Q: What surface does this minibinder cover on its target, an IS4 family transposase from Paraburkholderia?

The target sequence, possibly one domain of the protein: MFWLTMISRCAPQAPAEAAFTPTEIELLERIVPDLPLTAQAPPLLRNLIKVARLGGYLGRASDAPPGNTVVWRGMRRLTDIQLGYELALNRSG

The 84-residue starting binder: SVEFDEQDALLAVRYIRAIKSGSESARAAFREVFGEGNKEMFALLDDKSLLSPEQREQLRKAAERLRERIGSNAPVKSVEAYLA

Here is the predicted structure of the unmutated complex.
Amino acid sequence: MFWLTMISRCAPQAPAEAAFTPTEIELLERIVPDLPLTAQAPPLLRNLIKVARLGGYLGRASDAPPGNTVVWRGMRRLTDIQLGYELALNRSG
Amino acid sequence: SVEFDEQDALLAVRYIRAIKSGSESARAAFREVFGEGNKEMFALLDDKSLLSPEQREQLRKAAERLRERIGSNAPVKSVEAYLA
Repeated sequence: MFWLTMISRCAPQAPAEAAFTPTEIELLERIVPDLPLTAQAPPLLRNLIKVARLGGYLGRASDAPPGNTVVWRGMRRLTDIQLGYELALNRSG
Repeated sequence: SVEFDEQDALLAVRYIRAIKSGSESARAAFREVFGEGNKEMFALLDDKSLLSPEQREQLRKAAERLRERIGSNAPVKSVEAYLA
């Protein structure tokens, strides 16, 4: 029944660097607060959930897995935020 | 052959990074969290022999677009190694 709780406690360990650059990990950390349910989840899974939440996934204890729409929106938003971040760094010079 | 749209191709490039990490746990995390509606694409990517030349080129282009946006060669390096 409670998919998010199960995967947060039972998923195997994987590093977030397997799928994200250090900058992406830092941006997700700064932009998307941890949920209590996922705060201690394995690092990659924790960050995949943050991507879905950036796209609108609420992450409540009884929620189903995120659907494709929120996953695609979250990934697009992350890359748009990163582009803006990189442009701001270049403007600063 | 099936063409990847832009969002599918970007997701595919990130999954390829998990494949090239060598971590079964990383692939499992992607399939568990992002697998709803993407099971067929992830299965295709798990066996690169199933990719058409057009799909391979779409992945290269998507990796380059991602590199341009995030300022890192990691996506391009991962896709090049995966397709080699």

A: It covers a mostly helical surface, where the target's A19, L44, L48, V71, W72 and M75 offer nonpolar contacts and its E24, N68 and D80 offer polar ones. The binder lays helices 1 and 2 across this area, while helix 4 reaches the target's T79, D80 and Q82. All structures and binding outcomes here are computed, and only experiments could confirm them.

Q: The first candidate carries D8N, in binder helix 1. How does it fare?

A: It is a far better predicted binder and becomes the working design. D8 only grazes the target's W72, whereas N8 rests against it. The binder's E6 also gains a salt bridge to target R76, and its L10 settles against target M75 and R76, although helix 2 loses contact with target I49 and V51. A neutral amide may sit more comfortably beside an aromatic ring than a carboxylate does.

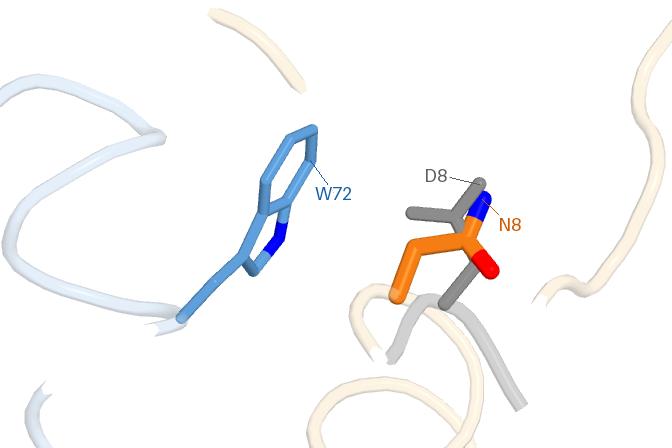
D8N beside target W72, with the old side chain in gray, the new one in orange and the target in blue. These views use one predicted model apiece and draw its polar contacts as dashes; the text goes by what most predictions agree on, which may be fewer bonds.

Q: With N8 in place, what does A26Y do in helix 2?

A: That candidate ranks far lower. A26 lightly brushes the target's A14, A18 and L44, and with tyrosine there the binder cannot be placed reliably. The space probably cannot hold a large ring.

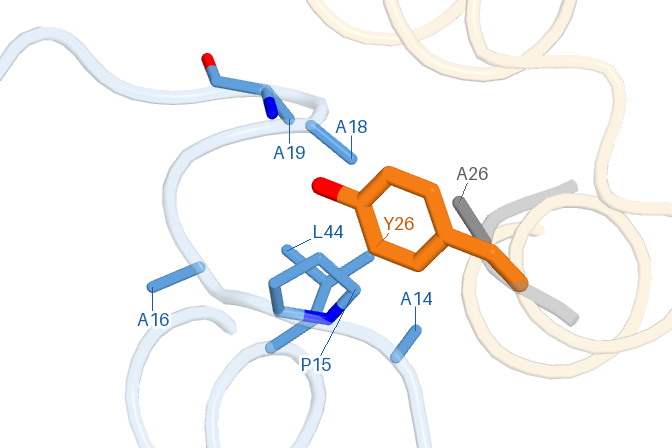
A26Y overlaid on the earlier pose, with target A14, P15, A16, A18, A19 and L44.

Q: What about E36P, in the loop after helix 2?

A: It is predicted to bind worse. E36 has no stable target partner, and proline only skims the target's P65. The contacts explain little, though proline may restrict the loop's shape.

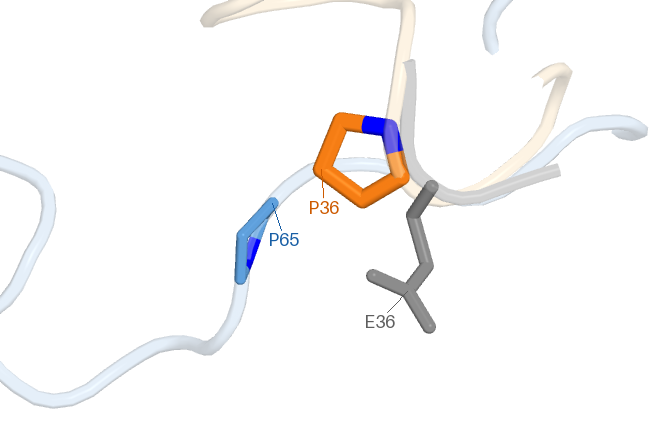
E36P near target P65.

Q: How does S25A, in helix 2, compare?

A: It ranks about level, so S25 stays. Alanine keeps the contact with target P12 but gives up serine's hydrogen bond to the backbone of target Q13, while binder F34 regains target V51. That hydrogen bond appears dispensable.

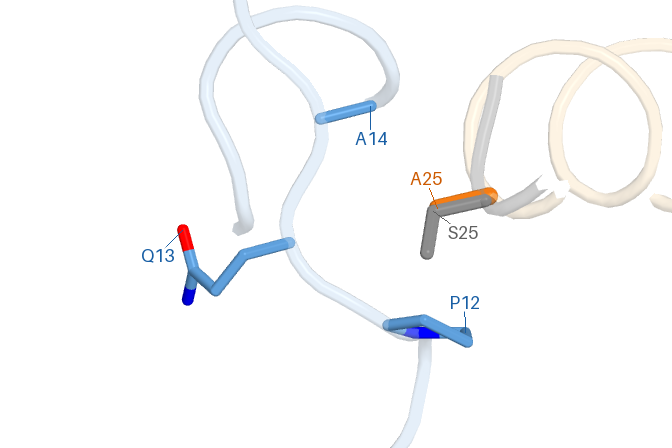
S25A with target P12, Q13 and A14.

Q: And R17F, in helix 1?

A: The calculation strongly disfavors it. R17 lies against the target's A19, while the phenylalanine candidate has no dependable bound position. A flexible side chain with a polar tip may suit this stretch of target better than a rigid ring.

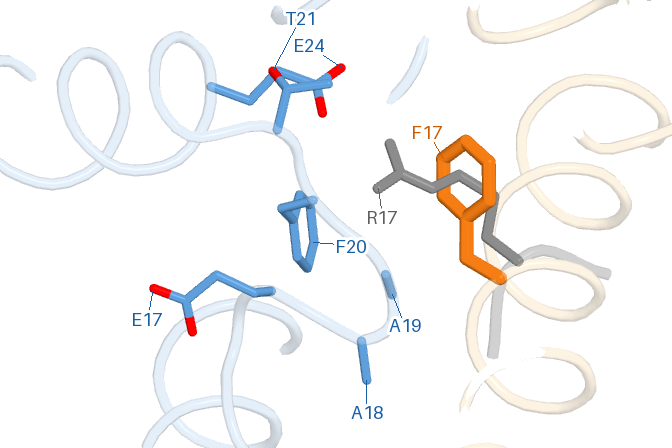
R17F overlaid on the earlier pose, with target E17 through T21 and E24.

Q: What happens with the loop mutation N38H?

A: It is expected to give a much weaker binder. Histidine keeps asparagine's hydrogen bond to target N68 and even adds packing there. Elsewhere, however, the binder loses E6's salt bridge to target R76, N8's contact with target W72 and E32's hydrogen bond to target W3. Fitting the larger ring may disturb the wider interface.

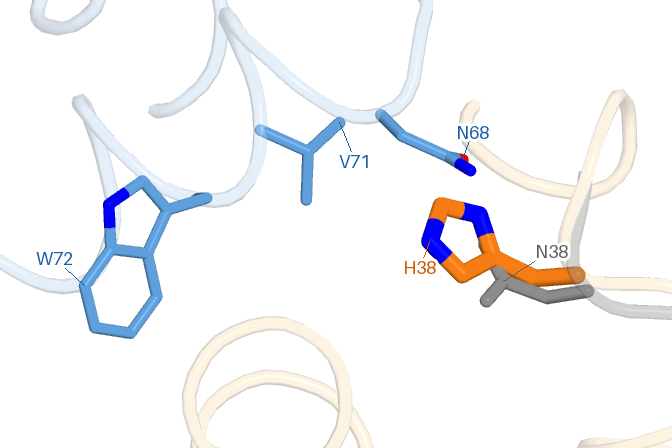
N38H with target N68, V71 and W72.

Q: Where does F30A, in helix 2, rank?

A: Far below the working design. F30 nestles against the target's A19, L44 and L48, and with alanine no convincing complex emerges. A methyl group presumably leaves this hydrophobic patch unfilled.

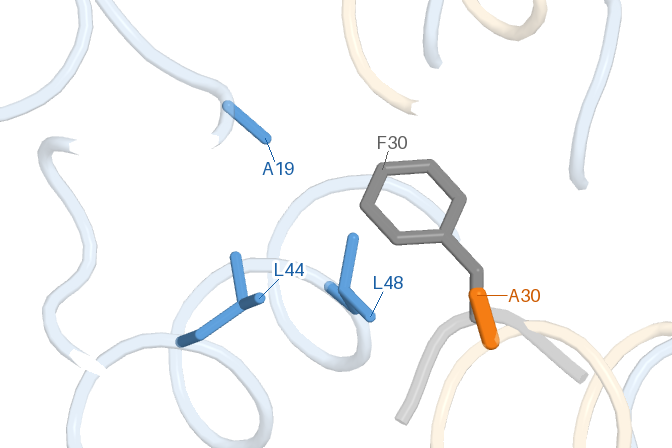
F30A overlaid on the earlier pose, with target A19, L44 and L48.

Q: What is the prediction for E6L, in helix 1?

A: It is a much poorer predicted binder. The salt bridge to target R76 disappears, and leucine finds no lasting partner. Binder L11 gains contact with target W72, but hydrogen bonds to the target's W3 and A19 backbone are lost, as is binder L66's contact with target T79.

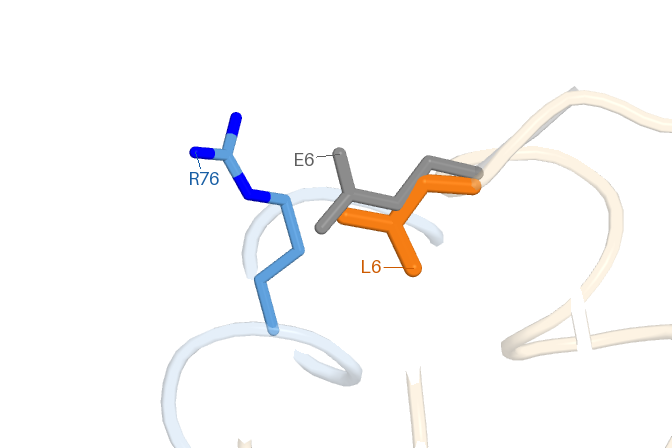
E6L near target R76.

Q: Does L66H, in helix 4, change anything?

A: Predicted binding is about the same, and L66 is retained. Leucine sits against the target's T79, whereas histidine only grazes T79 and target E24, and binder S25 loses its hydrogen bond to target Q13. Close packing at position 66 seems to matter little.

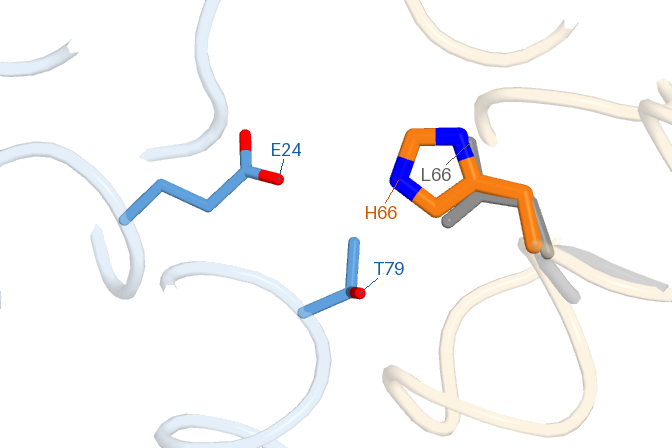
L66H with target E24 and T79.

Q: How is F30Y received?

A: It is predicted to bind far worse. Phenylalanine's fit against target A19, L44 and L48 gives way to an uncertain binding mode. The added hydroxyl is probably too bulky or too polar for this patch. Together with F30A, this suggests a site selective for both size and chemistry.

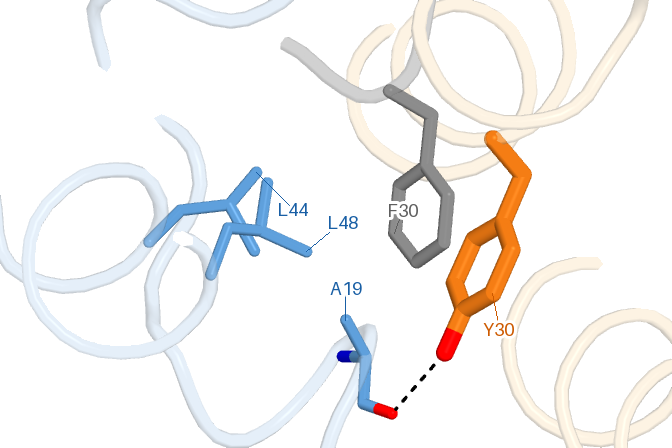
F30Y with target A19, L44 and L48.

Q: What does the charge reversal E6K do?

A: It leaves the ranking essentially unchanged and is not adopted. Lysine loses the salt bridge to target R76 and makes no consistent target contact. Losing that bridge therefore cannot by itself explain the E6L result.

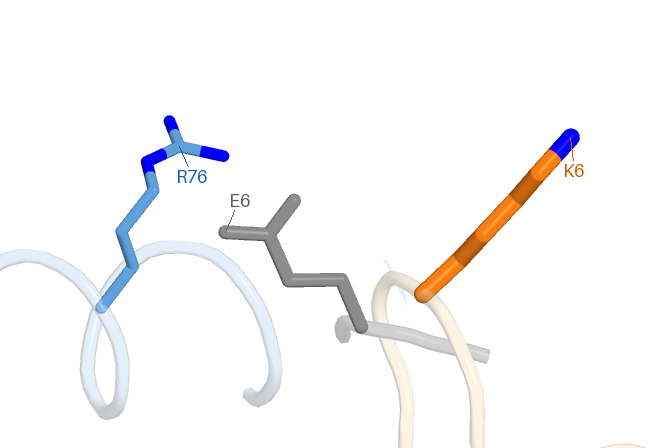
E6K near target R76.

Q: And E32L, in helix 2?

A: This candidate is heavily disfavored by the calculation. E32 hydrogen-bonds to the target's W3 and leans on its I7, and leucine holds neither. The binder shifts, with its N8, L10 and R14 losing their packing against target W72, M75 and A19, respectively. The glutamate may help fix the binder's orientation by accepting a hydrogen bond, which leucine's side chain cannot do.

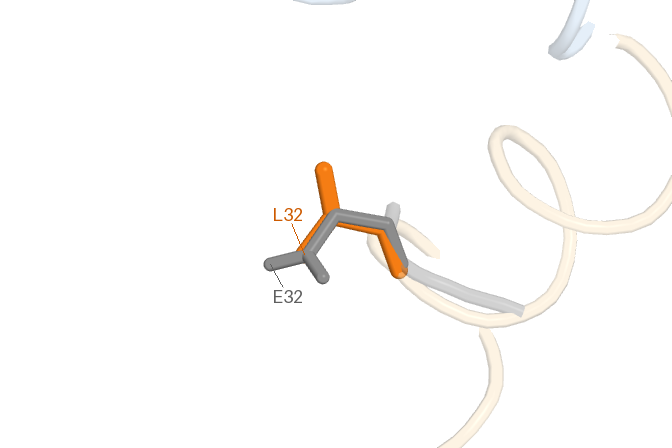
E32L with the old binder overlaid on the new pose and no target residue close enough to draw.

Q: What comes of G37L, in the loop after helix 2?

A: It ranks much lower. The backbone of G37 hydrogen-bonds to target N68, while the leucine candidate cannot be docked with confidence. Glycine permits backbone angles that other residues resist, and this loop may need them.

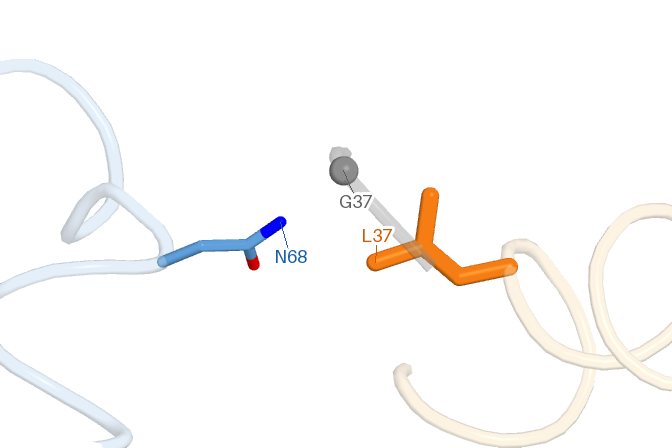
G37L overlaid on the earlier pose, with target N68.

Q: How does E32P fare?

A: It is expected to be a far weaker binder. No trustworthy arrangement replaces the one in which E32 meets target W3 and I7. Like leucine, proline removes the carboxylate, and it may also distort helix 2.

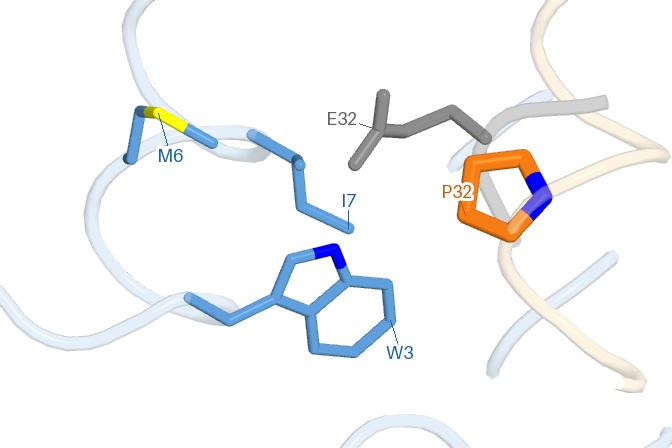
E32P overlaid on the earlier pose, with target W3, M6 and I7.

Q: What about F34P, further along that helix?

A: It is predicted to bind much worse. F34 presses against the target's L48, V71 and M75, and with proline the binder's placement becomes unreliable. Lost hydrophobic packing and a strained helix are both plausible causes, and this mutation cannot separate them.

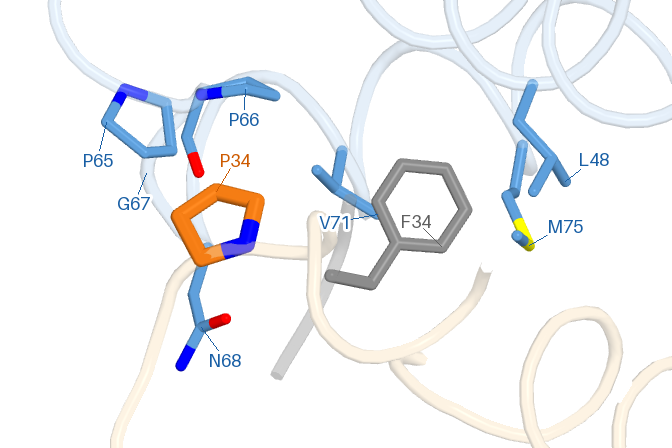
F34P overlaid on the earlier pose, with target L48, P65 through N68, V71 and M75.

Q: Where does E6I land?

A: Roughly even with the working design, which keeps E6. Isoleucine forms no steady contact in place of the bridge to target R76. The binder also loses N8's packing with target W72 and the hydrogen bonds from S25 and G37 to target Q13 and N68. The contacts do not clearly explain why isoleucine and lysine are tolerated here while leucine is not.

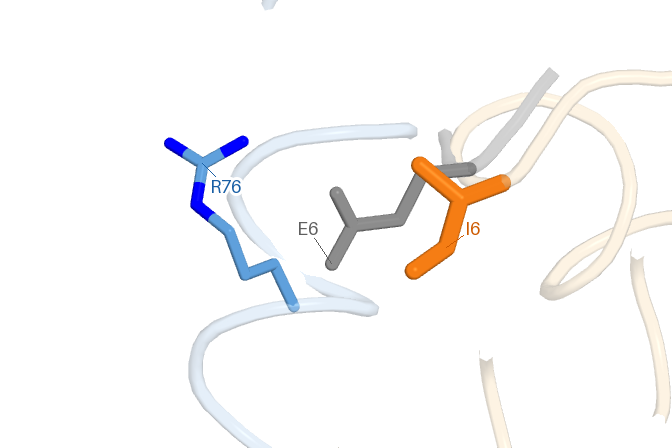
E6I near target R76.

Q: What does S72D do, in the loop after helix 4?

A: It is favored by the calculation and joins D8N in the working design. Neither serine nor aspartate steadily touches the target. Elsewhere, binder R17 gains hydrogen bonds to the backbone of target E17 and F20, plus packing against target A18. The binder's N8, S25 and G37 meanwhile lose their links to target W72, Q13 and N68. The benefit appears indirect, and the contacts do not reveal how aspartate produces it.

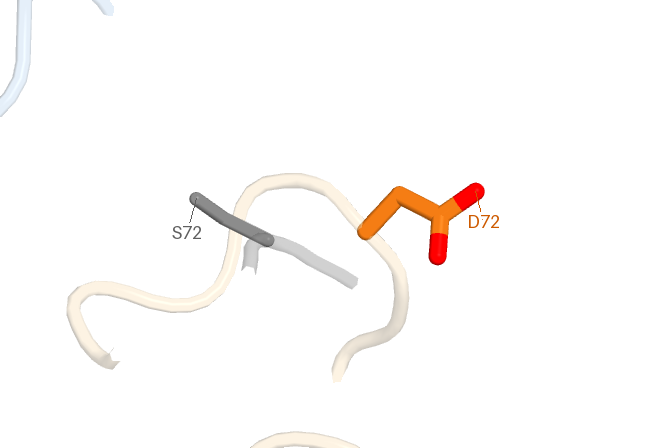
S72D, with no target residue close enough to draw.

Q: On that background, how does A28E in helix 2 compare?

A: It is a comparable predicted binder, so A28 remains. Glutamate rests against target P12, which alanine only brushes, and the binder's N8, F34 and L66 pick up target W72, P66 and T79. Added contacts need not improve predicted binding.

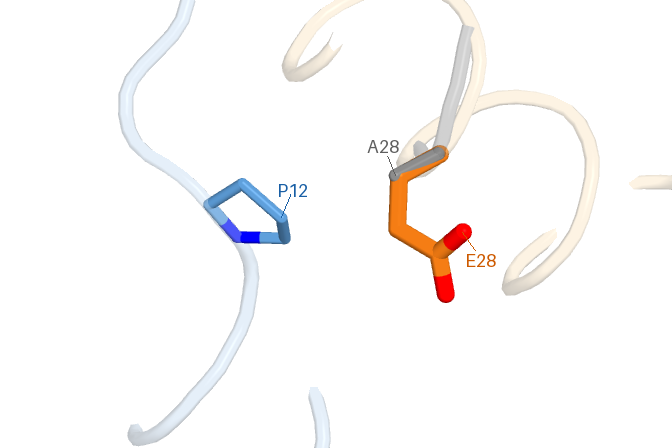
A28E beside target P12.

Q: And R14L, in helix 1?

A: It ranks far lower. R14 lies against the target's F20 and M75 and forms a salt bridge with its E24, while leucine keeps only M75. The binder shifts, so that its R17 takes over target E24 and bonds to the target's A19 backbone, letting go of target E17 and A18. Binder L10 trades target R76 for W72. Arginine probably suits this spot because it offers both a long nonpolar stem and a positive tip.

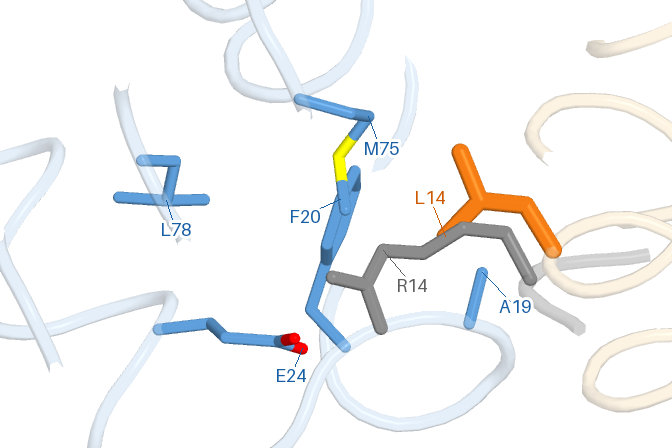
R14L with target A19, F20, E24, M75 and L78.

Q: Which design comes out best overall?

A: D8N+S72D, which is expected to be a far stronger binder than the starting design and has a confidently predicted interface.

Its sequence: SVEFDEQNALLAVRYIRAIKSGSESARAAFREVFGEGNKEMFALLDDKSLLSPEQREQLRKAAERLRERIGDNAPVKSVEAYLA

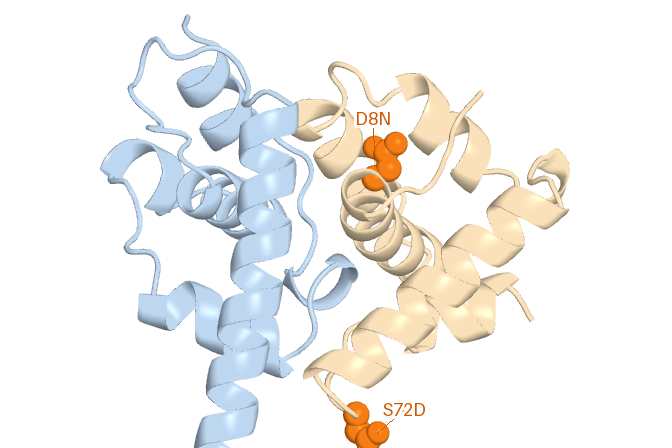
The whole final complex, with the target in pale blue, the binder in pale orange and the D8N+S72D side chains as orange spheres.

Q: What does this target want from a binder?

A: The predictions favor a hydrophobic center held in place by polar contacts. On the binder, that means phenylalanines at 30 and 34 covering the target's A19, L48, V71 and M75. Around them, the favored binder residues are R14 for target E24, R17 for the target backbone at E17 and F20, E32 for target W3, and N38 for target N68. The calculation also prefers neutral asparagine over aspartate at binder position 8 and aspartate over serine at 72, although neither keeps a steady target contact in the final model.

Binder positions 25, 28 and 66 accept the substitutions tried, and position 6 accepts lysine or isoleucine but not leucine. The predictions argue against bulk at A26 or G37, a smaller or hydroxylated side chain at F30, histidine at N38, nonpolar replacements for R14, R17 or E32, and proline at 32, 34 or 36.